The starting design is a 92-residue helical minibinder directed at an HhH-GPD domain-containing protein from Mesangiospermae.

Target: MTRKPKRKPPPPPSPEPYPDHPSPSPAQCLAVRDALLAFHGFPDEFAPFRRLRRRRLGLDSSPEEDTDGAPSPPPTVLDGLITTLLSQNTTDAISRRAFASLKSAFPTWDQVVDEKEGKRLEDAIRCGGLAATKAARIRAMLRGVRERRGKICLEYLRDLSVDEVKTELSRFKGIGPKTVACVLMFYLQKDDFPVDTHVLRITKAIGWVPATVSREKAYFHLNSKIPDDLKFDLNCLFVTHGKLCQSCAKKLGGQKTTGSNSVCPLASYCCTEEKMKQ

Starting design: DFAIAEDLIEELEKFFDDAVIARLRRLLDNFEDAYNAGGDAANEAGRALLRRLRSLLAEHADDGDDEENRMMREFLRHFMGHVEELMREYNQ

Backbone model:
């Protein structure tokens, strides 16, 4: 009774969000983004990705300054995917070390796949933990890419829609929904709004989704309502706020704050039950 | 921190039934609560979680060496290591 059978993923439901819910408006999205940005600043964890996104989308006309130790060319989609796989269940610092070690040990991705038993890959990423699992996932994924594409390259994903990217990545073993969301947001600069536990809790509390909405319906509703140019900032800020704000971190739903030290910038947006009936 | 431990329980859901996972979540919650309270109970709660993880690893040691079982055991060992690290940080 302690082990369960291997689960198959359920077929994806395809319900259309039902837009009788009046929130969020574009103005509400902007106001909340600006309030969270003023309260937290833009989170350091995501700041490099924000700079890359702005450059790739042509939103930043400032001259590029020389930076000591600036990264070489922007990461490829595959570099981002591998970095994301290495970051699972470990810290960012350790995952960056593991990625650097992998790149030093294997000048090309073909060498990673062509290694007979994968022991060099395991050794290269051992500092991150889960080395055998991560090595197996990486090799299986790279082999799948080569079999499907004839070469180990994912740059073609840049030309695909969000849904097409999700479909393509679902073909490769070792890639879960969290990894897909990271690649979409941070390495493909796509306008997708993933809904994790923090995002779901906060959006329920401020009335942007009904209190009874499933994570999947919340995803469809929020993606249809949030302006594309606000999705990246709002997602990063909601995740950060969900980790730091005591009233927003404790429970799902709109738990009241006492108002002592909690000057939550979202407190004025929290809904009552009677307001949500409208 | 405790977010990594929560993610590891999520990975273990692929291998264990809901009753096993529920018990691991209760043990982790107890450890986190005691850790944040700063009292003497944190070490006992951390040891209880380690004992359960060690028991699961021992219970499944002979399930065979296919890829799924190797992954399951690797996740359990990694979780144990992370709990030990949290306890070391607590006792500094």
């Amino acid at each position: 009774m302690t082990r369960k059978p291997k689960r198959k993923p359920p077929p994806p439901p395809s319900p259309e969000p039902y837009p009788d819910h009046p929130s969020p408006s574009p103005a509400q999205c902007l106001a909340v983004r600006d309030a969270l940005l003023a309260f937290h600043g833009f989170p350091d964890e995501f700041a490099p990705f924000r700079r890359l996104r702005r450059r790739r989308l042509g939103l930043d006309s400032s001259p590029e300054e020389d930076t000591d130790g600036a990264p070489s060319p922007p990461p490829t989609v595959l570099d981002g995917l591998i970095t994301t796989l290495l970051s699972q269940n470990t810290t960012d610092a350790i995952s960056r070390r593991a990625f650097a070690s992998l790149k030093s040990a294997f000048p090309t991705w073909d060498q990673v796949v062509d290694e007979k038993e994968g022991k060099r890959l395991e050794d290269a990423i051992r500092c991150g933990g889960l080395a055998a699992t991560k090595a197996a996932r990486i090799r299986a994924m790279l082999r799948g890419v080569r079999e499907r594409r004839g070469k180990i390259c994912l740059e073609y994903l840049r030309d695909l829609s969000v849904d097409e990217v999700k479909t393509e990545l679902s073909r490769f073993k070792g890639i879960g929904p969290k990894t897909v969301a990271c690649v979409l947001m941070f390495y493909l600069q796509k306008d997708d709004f993933p809904v994790d536990t923090h995002v779901l809790r906060i959006t329920k509390a401020i009335g942007w989704v009904p209190a009874t909405v499933s994570r999947e319906k919340a995803y469809f509703h929020l993606n249809s309502k949030i302006p594309d140019d606000l999705k990246f900032d709002l997602n990063c800020l909601f995740v950060t706020h969900g980790k730091l704000c005591q009233s927003c971190a404790k429970k799902l739903g709109g738990q009241k704050t006492t108002g002592s030290n909690s000057v939550c910038p979202l407190a004025s947006y929290c809904c009552t039950e009677e307001k949500m009936k409208q | 921190d405790f977010a990594i431990a929560e993610d590891l329980i999520e990975e273990l859901e692929k291998f264990f039934d809901d009753a096993v996972i529920a018990r691991l979540r209760r043990l982790l919650d107890n450890f986190e609560d005691a850790y944040n309270a700063g009292g003497d109970a944190a070490n006992e709660a951390g040891r209880a979680l380690l004992r359960r993880l060690r028991s699961l690893l021992a219970e499944h040691a002979d399930d065979g060496d296919d890829e799924e079982n190797r992954m399951m055991r690797e996740f359990l060992r990694h979780f144990m290591g992370h709990v030990e690290e949290l306890m070391r940080e607590y006792n500094q």

Binder helix 1 lies against target Asn89, Thr90 and Lys178, while helix 4 covers target Gly129 to Thr133. The end of helix 1, the following loop and several more distant side chains hold the target's N-terminal Thr2, Arg3 and Lys4. All structures and outcomes are computed rather than measured, with each sequence change judged from its predicted interface.

## Position 78

With His78→Asn in helix 4, predicted binding falls far below that of the starting design. The histidine hydrogen-bonds to the backbone of target Asn89 and rests against Gly129 and Leu130. The mutant cannot be placed reliably, perhaps because asparagine lacks the ring's reach and packing surface.

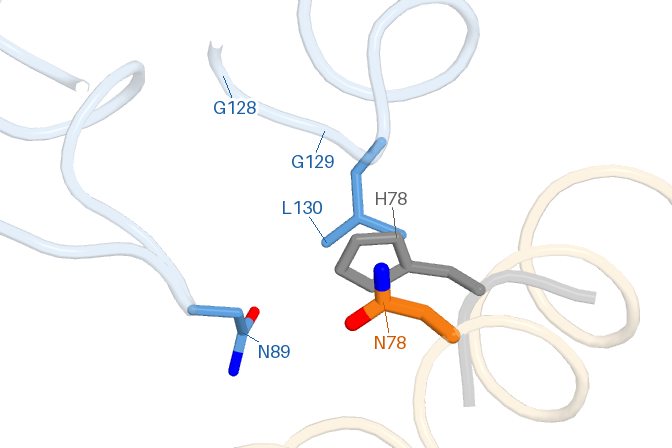
His78→Asn beside target Asn89, Gly129 and Leu130, with the old side chain gray, the new one orange and target residues blue. Throughout, dashed lines are the polar contacts of just the one model drawn; some don't hold up in repeat predictions, and the text doesn't count them.

## Positions 68 and 75

For Glu68→His with Phe75→Val, both in helix 4, modelled binding gets much worse. Glu68 forms a salt bridge with target Arg3, and Phe75 lies against target Leu130 and Thr133. No dependable pose emerges, and either the lost charge or the lost ring could be responsible.

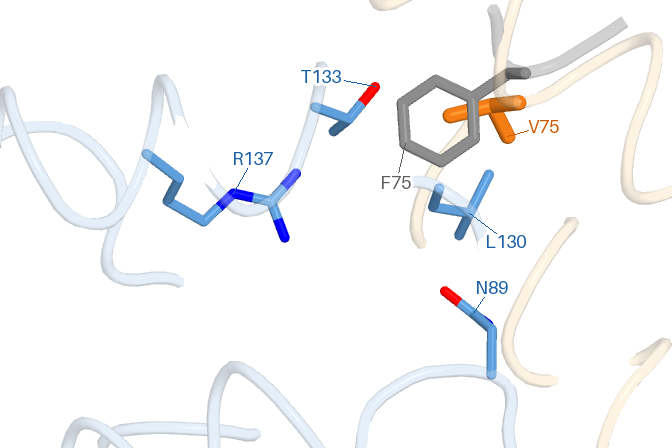
Phe75→Val near target Leu130, Thr133 and Arg137.

## Position 10

Against the starting design, Glu10→Arg in helix 1 is predicted to be weaker. A salt bridge with target Lys178 gives way to a positive charge near target Arg215, which suggests repulsion. Binder Phe15, Phe16 and Asp17 also lose contacts with the target's N-terminus.

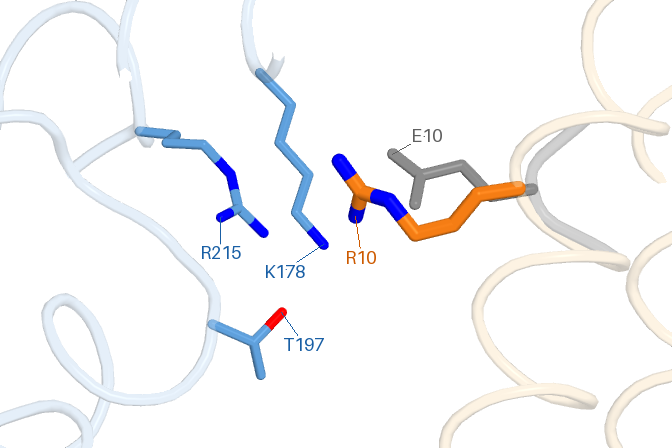
Glu10→Arg near target Lys178, Thr197 and Arg215.

## Positions 8 and 74

Under Leu8→Ala and Glu74→Lys, computed affinity drops sharply. Leu8 in helix 1 touches target Asn89. Glu74 in helix 4 packs against target Leu130 and Ala132, and hydrogen-bonds to Thr133 and the backbone of Ala131 to Thr133. Lysine cannot accept such bonds, but the mutant's placement is uncertain and the two effects cannot be separated.

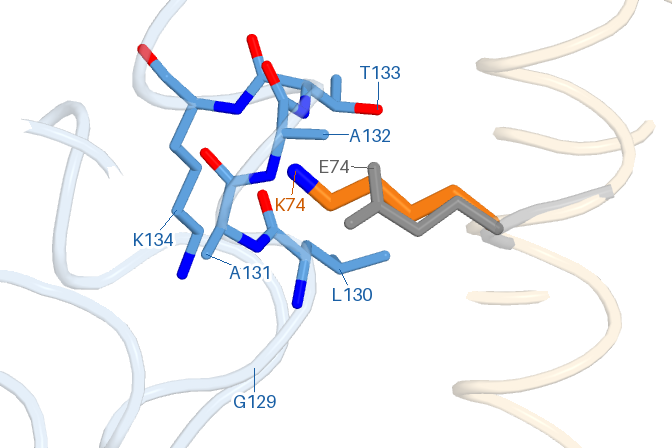
Glu74→Lys laid onto the earlier design's pose, beside target Gly129 to Lys134.

## Positions 10 and 74

Glu10→Leu with Glu74→Pro is predicted to be strongly affinity-reducing. Leucine cannot pair with target Lys178, while proline removes the carboxylate facing target Ala131 to Thr133 and may distort helix 4. Either could explain why no convincing complex forms.

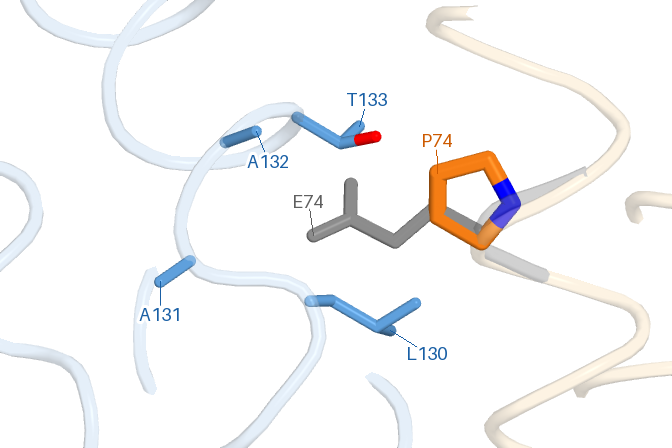
Glu74→Pro laid onto the earlier design's pose, beside target Leu130 to Thr133.

## Positions 14 and 63

Together, Lys14→Asp and Asp63→Glu boost predicted binding. In helix 1, a lysine close to the like-charged target Arg137 becomes an aspartate paired with target Arg7. The loop residue at 63 loses its steady salt bridge with target Arg3, while binder Ala3 gains contact with target Thr197 and His198, and Glu6 with Thr197. Charge reversal is a plausible cause, although neither substitution is tested alone. Both are carried forward in the best design so far.

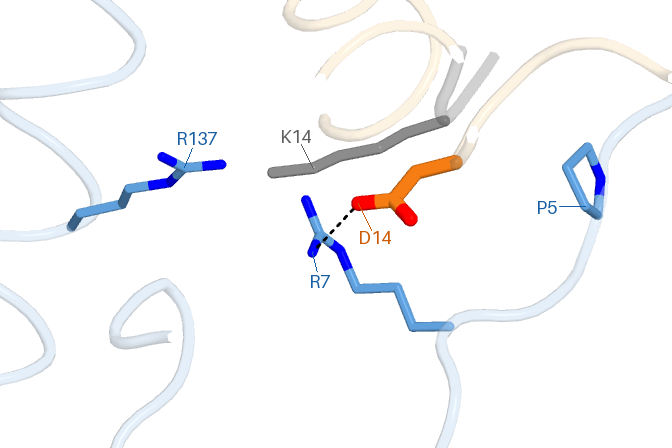
Lys14→Asp near target Pro5, Arg7 and Arg137.

## Positions 6 and 75

With Glu6→Asp and Phe75→Ile, modelled binding moves far below the best design so far. In helix 1, Asp6 hydrogen-bonds to target Thr197 but lacks the glutamate's salt bridge with Arg201 and its packing against Thr197 and Lys251. Ile75 keeps target Thr133 but leaves Leu130. Binder Glu67 and Met71 reach target Ala136 as Ala3 and Asp7 lose contacts around Thr197, suggesting a shift that either substitution might cause.

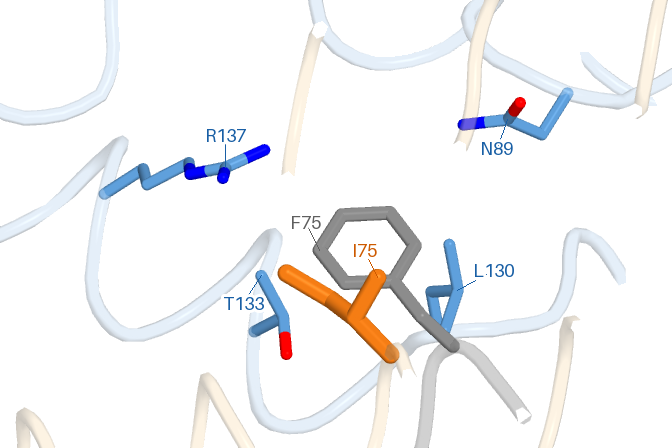
Phe75→Ile near target Leu130, Thr133 and Arg137.

## Position 32

When it comes to Glu32→Tyr in helix 2, expected binding gets worse. A salt bridge with target Arg201 is exchanged for packing against Lys250, and binder Ala3 loses target His198. A bulky neutral ring seems ill-suited to this basic patch.

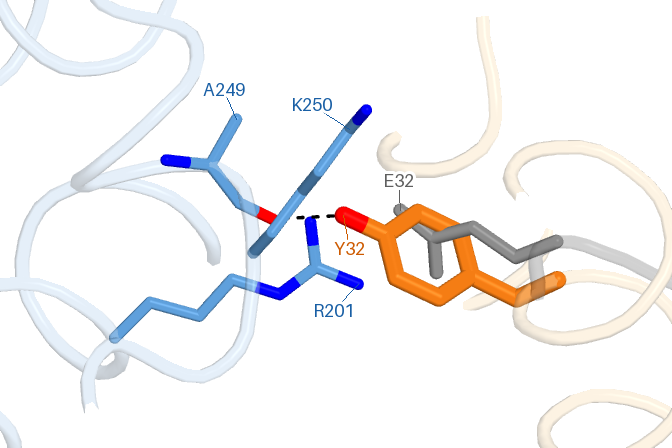
Glu32→Tyr near target Arg201, Ala249 and Lys250.

## Positions 15 and 32

Compared with the best design so far, Phe15→Leu with Glu32→Arg is predicted to be much weaker. At the end of helix 1, Leu15 makes backbone hydrogen bonds with target Arg3 and Lys4, which the phenylalanine only grazes. Arg32, however, gives up target Arg201 and scarcely reaches Lys250, while binder Ala3 and Glu6 lose packing around target Thr197. The added positive charge is a reasonable suspect, though not isolated.

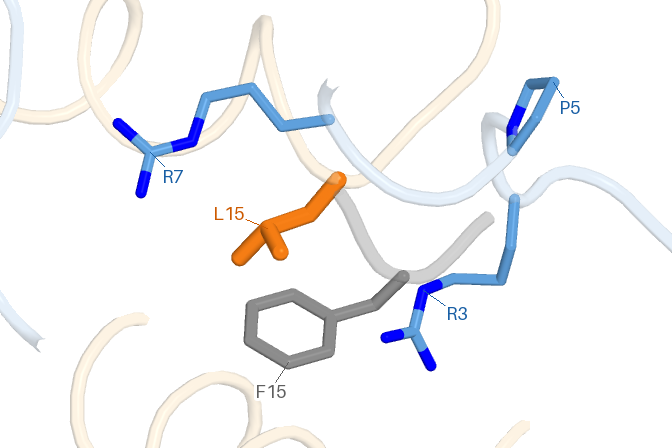
Phe15→Leu near target Arg3, Pro5 and Arg7.

## Positions 14 and 78

Under Asp14→Glu and His78→Tyr, predicted affinity moves downward. Glu14 packs against target Arg7 and moves its salt bridge to Arg137. Tyr78 retains the target Asn89 backbone bond and Leu130 contact but loses Gly129. Binder Ala3 also leaves target His198, and Glu6 leaves Thr197 and Arg201. Either larger side chain could be disturbing the fit.

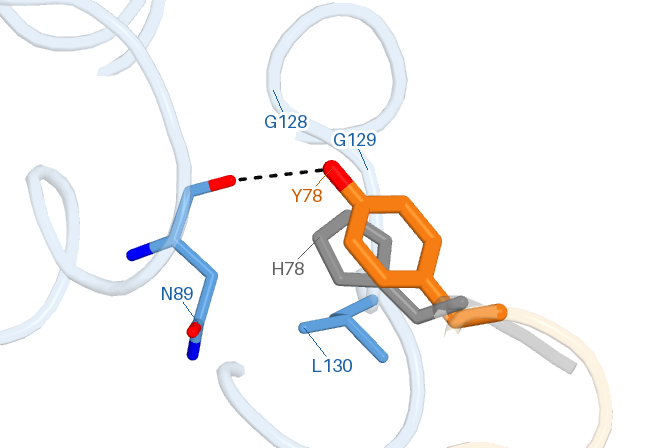
His78→Tyr beside target Asn89, Gly129 and Leu130.

## Position 74: tyrosine

Glu74→Tyr is computed to be strongly affinity-reducing, and no trustworthy pose results. The glutamate meets the start of a target helix at Ala131 to Thr133, where exposed backbone NH groups typically favor a negative acceptor. A large neutral ring is probably a poor replacement.

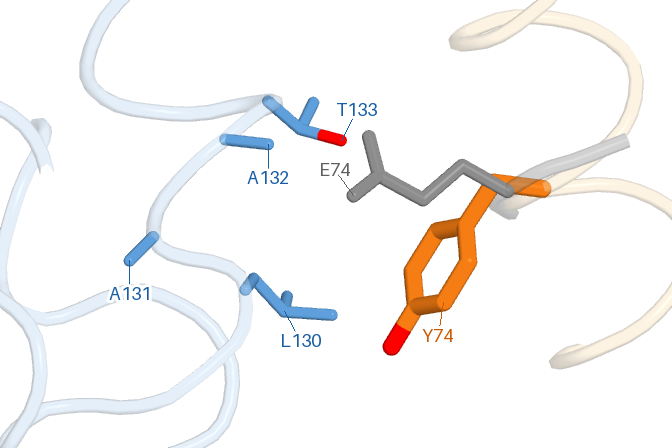
Glu74→Tyr beside target Leu130 to Thr133.

## Position 74: asparagine

Glu74→Asn greatly reduces predicted binding, again leaving the binder's position unresolved. Asparagine can accept hydrogen bonds but is shorter and uncharged. Polarity alone thus seems insufficient at target Ala131 to Thr133, consistent with every replacement tried here.

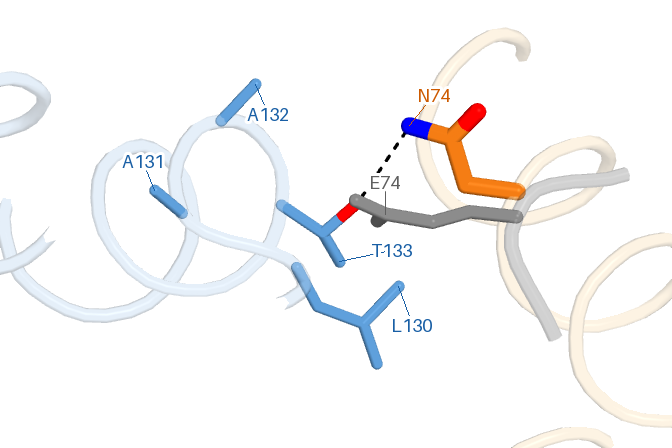
Glu74→Asn beside target Leu130 to Thr133.

## Position 75

With Phe75→Tyr, modelled binding rises above the best design so far. The ring still lies against target Leu130 and Thr133, and the residue adds a hydrogen bond to Arg137, presumably through its hydroxyl. Valine and isoleucine, each tested alongside another substitution, offer neither ring nor hydroxyl. Tyr75 is carried forward.

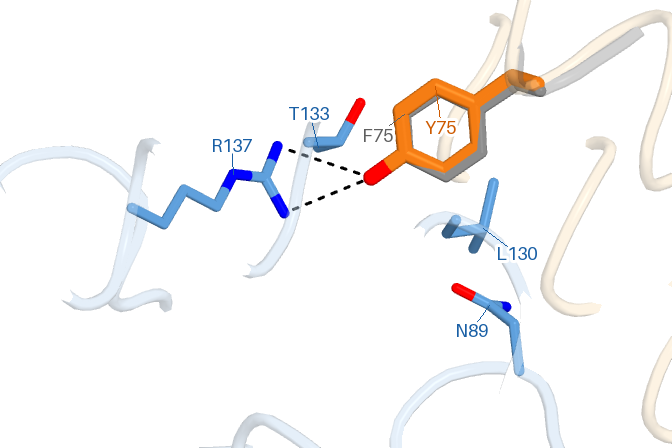
Phe75→Tyr near target Leu130, Thr133 and Arg137.

## Position 32 revisited

For Glu32→Asp, predicted binding stays about where it was, and glutamate is retained. The shorter side chain only brushes target Arg201, so the salt bridge itself appears dispensable. Given the tyrosine and arginine mutants, keeping negative charge or avoiding bulk may matter more.

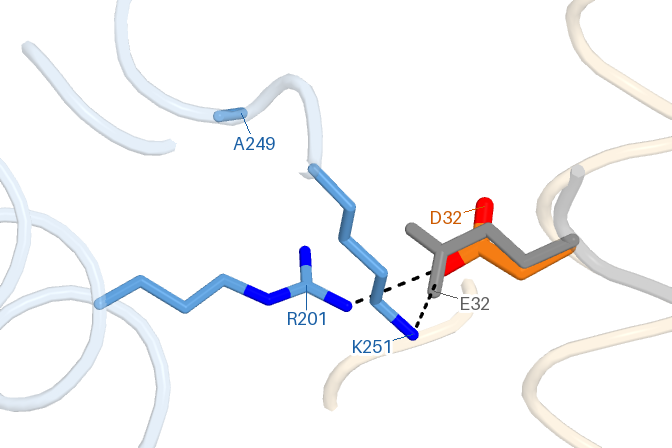
Glu32→Asp near target Arg201, Ala249 and Lys251.

## Position 17

Against the best design so far, Asp17→Ser is predicted to be roughly equivalent and is not kept. This loop aspartate packs against target Thr2 and shares a backbone hydrogen bond with it, whereas serine makes only glancing contact with Thr2 to Lys4. The contacts do not explain why this costs so little.

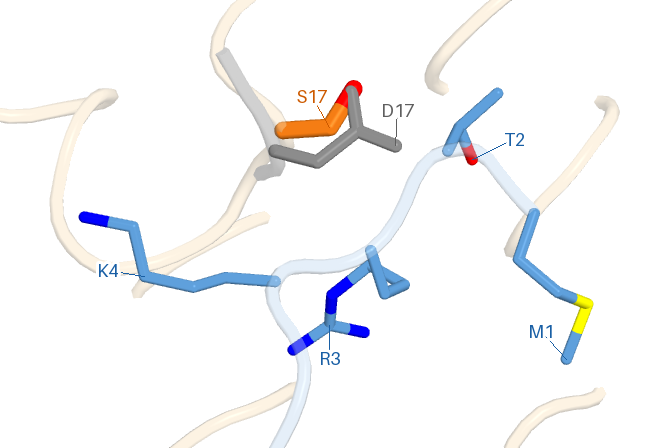
Asp17→Ser beside target Met1 to Lys4.

## Position 4

Under Ile4→Leu in helix 1, expected affinity declines. Isoleucine touches target Asn89 and Thr90, but leucine reaches only Asn89, and a new salt bridge from binder Glu11 to target Arg137 does not compensate. Isoleucine's branching close to the backbone probably fits this surface better.

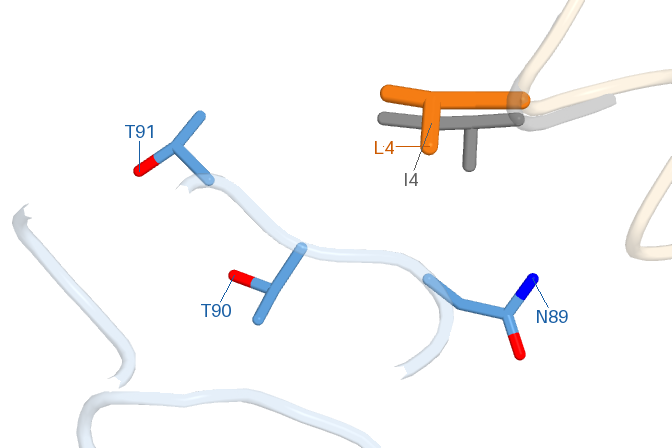
Ile4→Leu beside target Asn89, Thr90 and Thr91.

## The resulting design

The best design overall carries Lys14→Asp, Asp63→Glu and Phe75→Tyr, and is predicted to bind far better than the start, with a confidently modelled interface.

Final design: DFAIAEDLIEELEDFFDDAVIARLRRLLDNFEDAYNAGGDAANEAGRALLRRLRSLLAEHADEGDDEENRMMREYLRHFMGHVEELMREYNQ

In this complex Glu63 does pair with target Arg3 and Asp14 shows no steady contact, so the contacts behind their joint benefit remain uncertain.

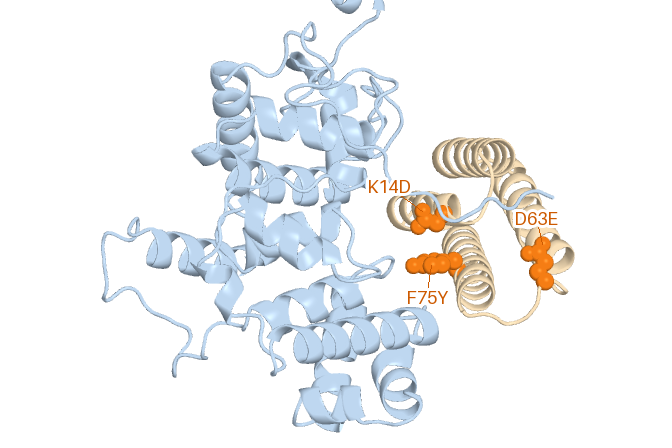
The whole final complex, with the target pale blue, the binder pale orange and side chains that differ from the start as orange spheres.

The predictions favor a binder anchored by helix 4, with glutamate at 74 against the target Ala131 to Thr133 backbone, tyrosine at 75 spanning Leu130, Thr133 and Arg137, and histidine at 78 beside Asn89 and Gly129. Isoleucine at 4 suits target Asn89 and Thr90. Acidic side chains suit the basic surroundings: Glu10 near target Arg215, glutamate or aspartate at 32 near Arg201 and, on evidence from paired substitutions only, Glu6, Asp14 and Glu68. Position 17 tolerates serine. The predictions argue against replacing Glu74, shrinking the rings at 75 and 78, adding bulk at 32, and placing positive charge opposite the target's arginines and lysines.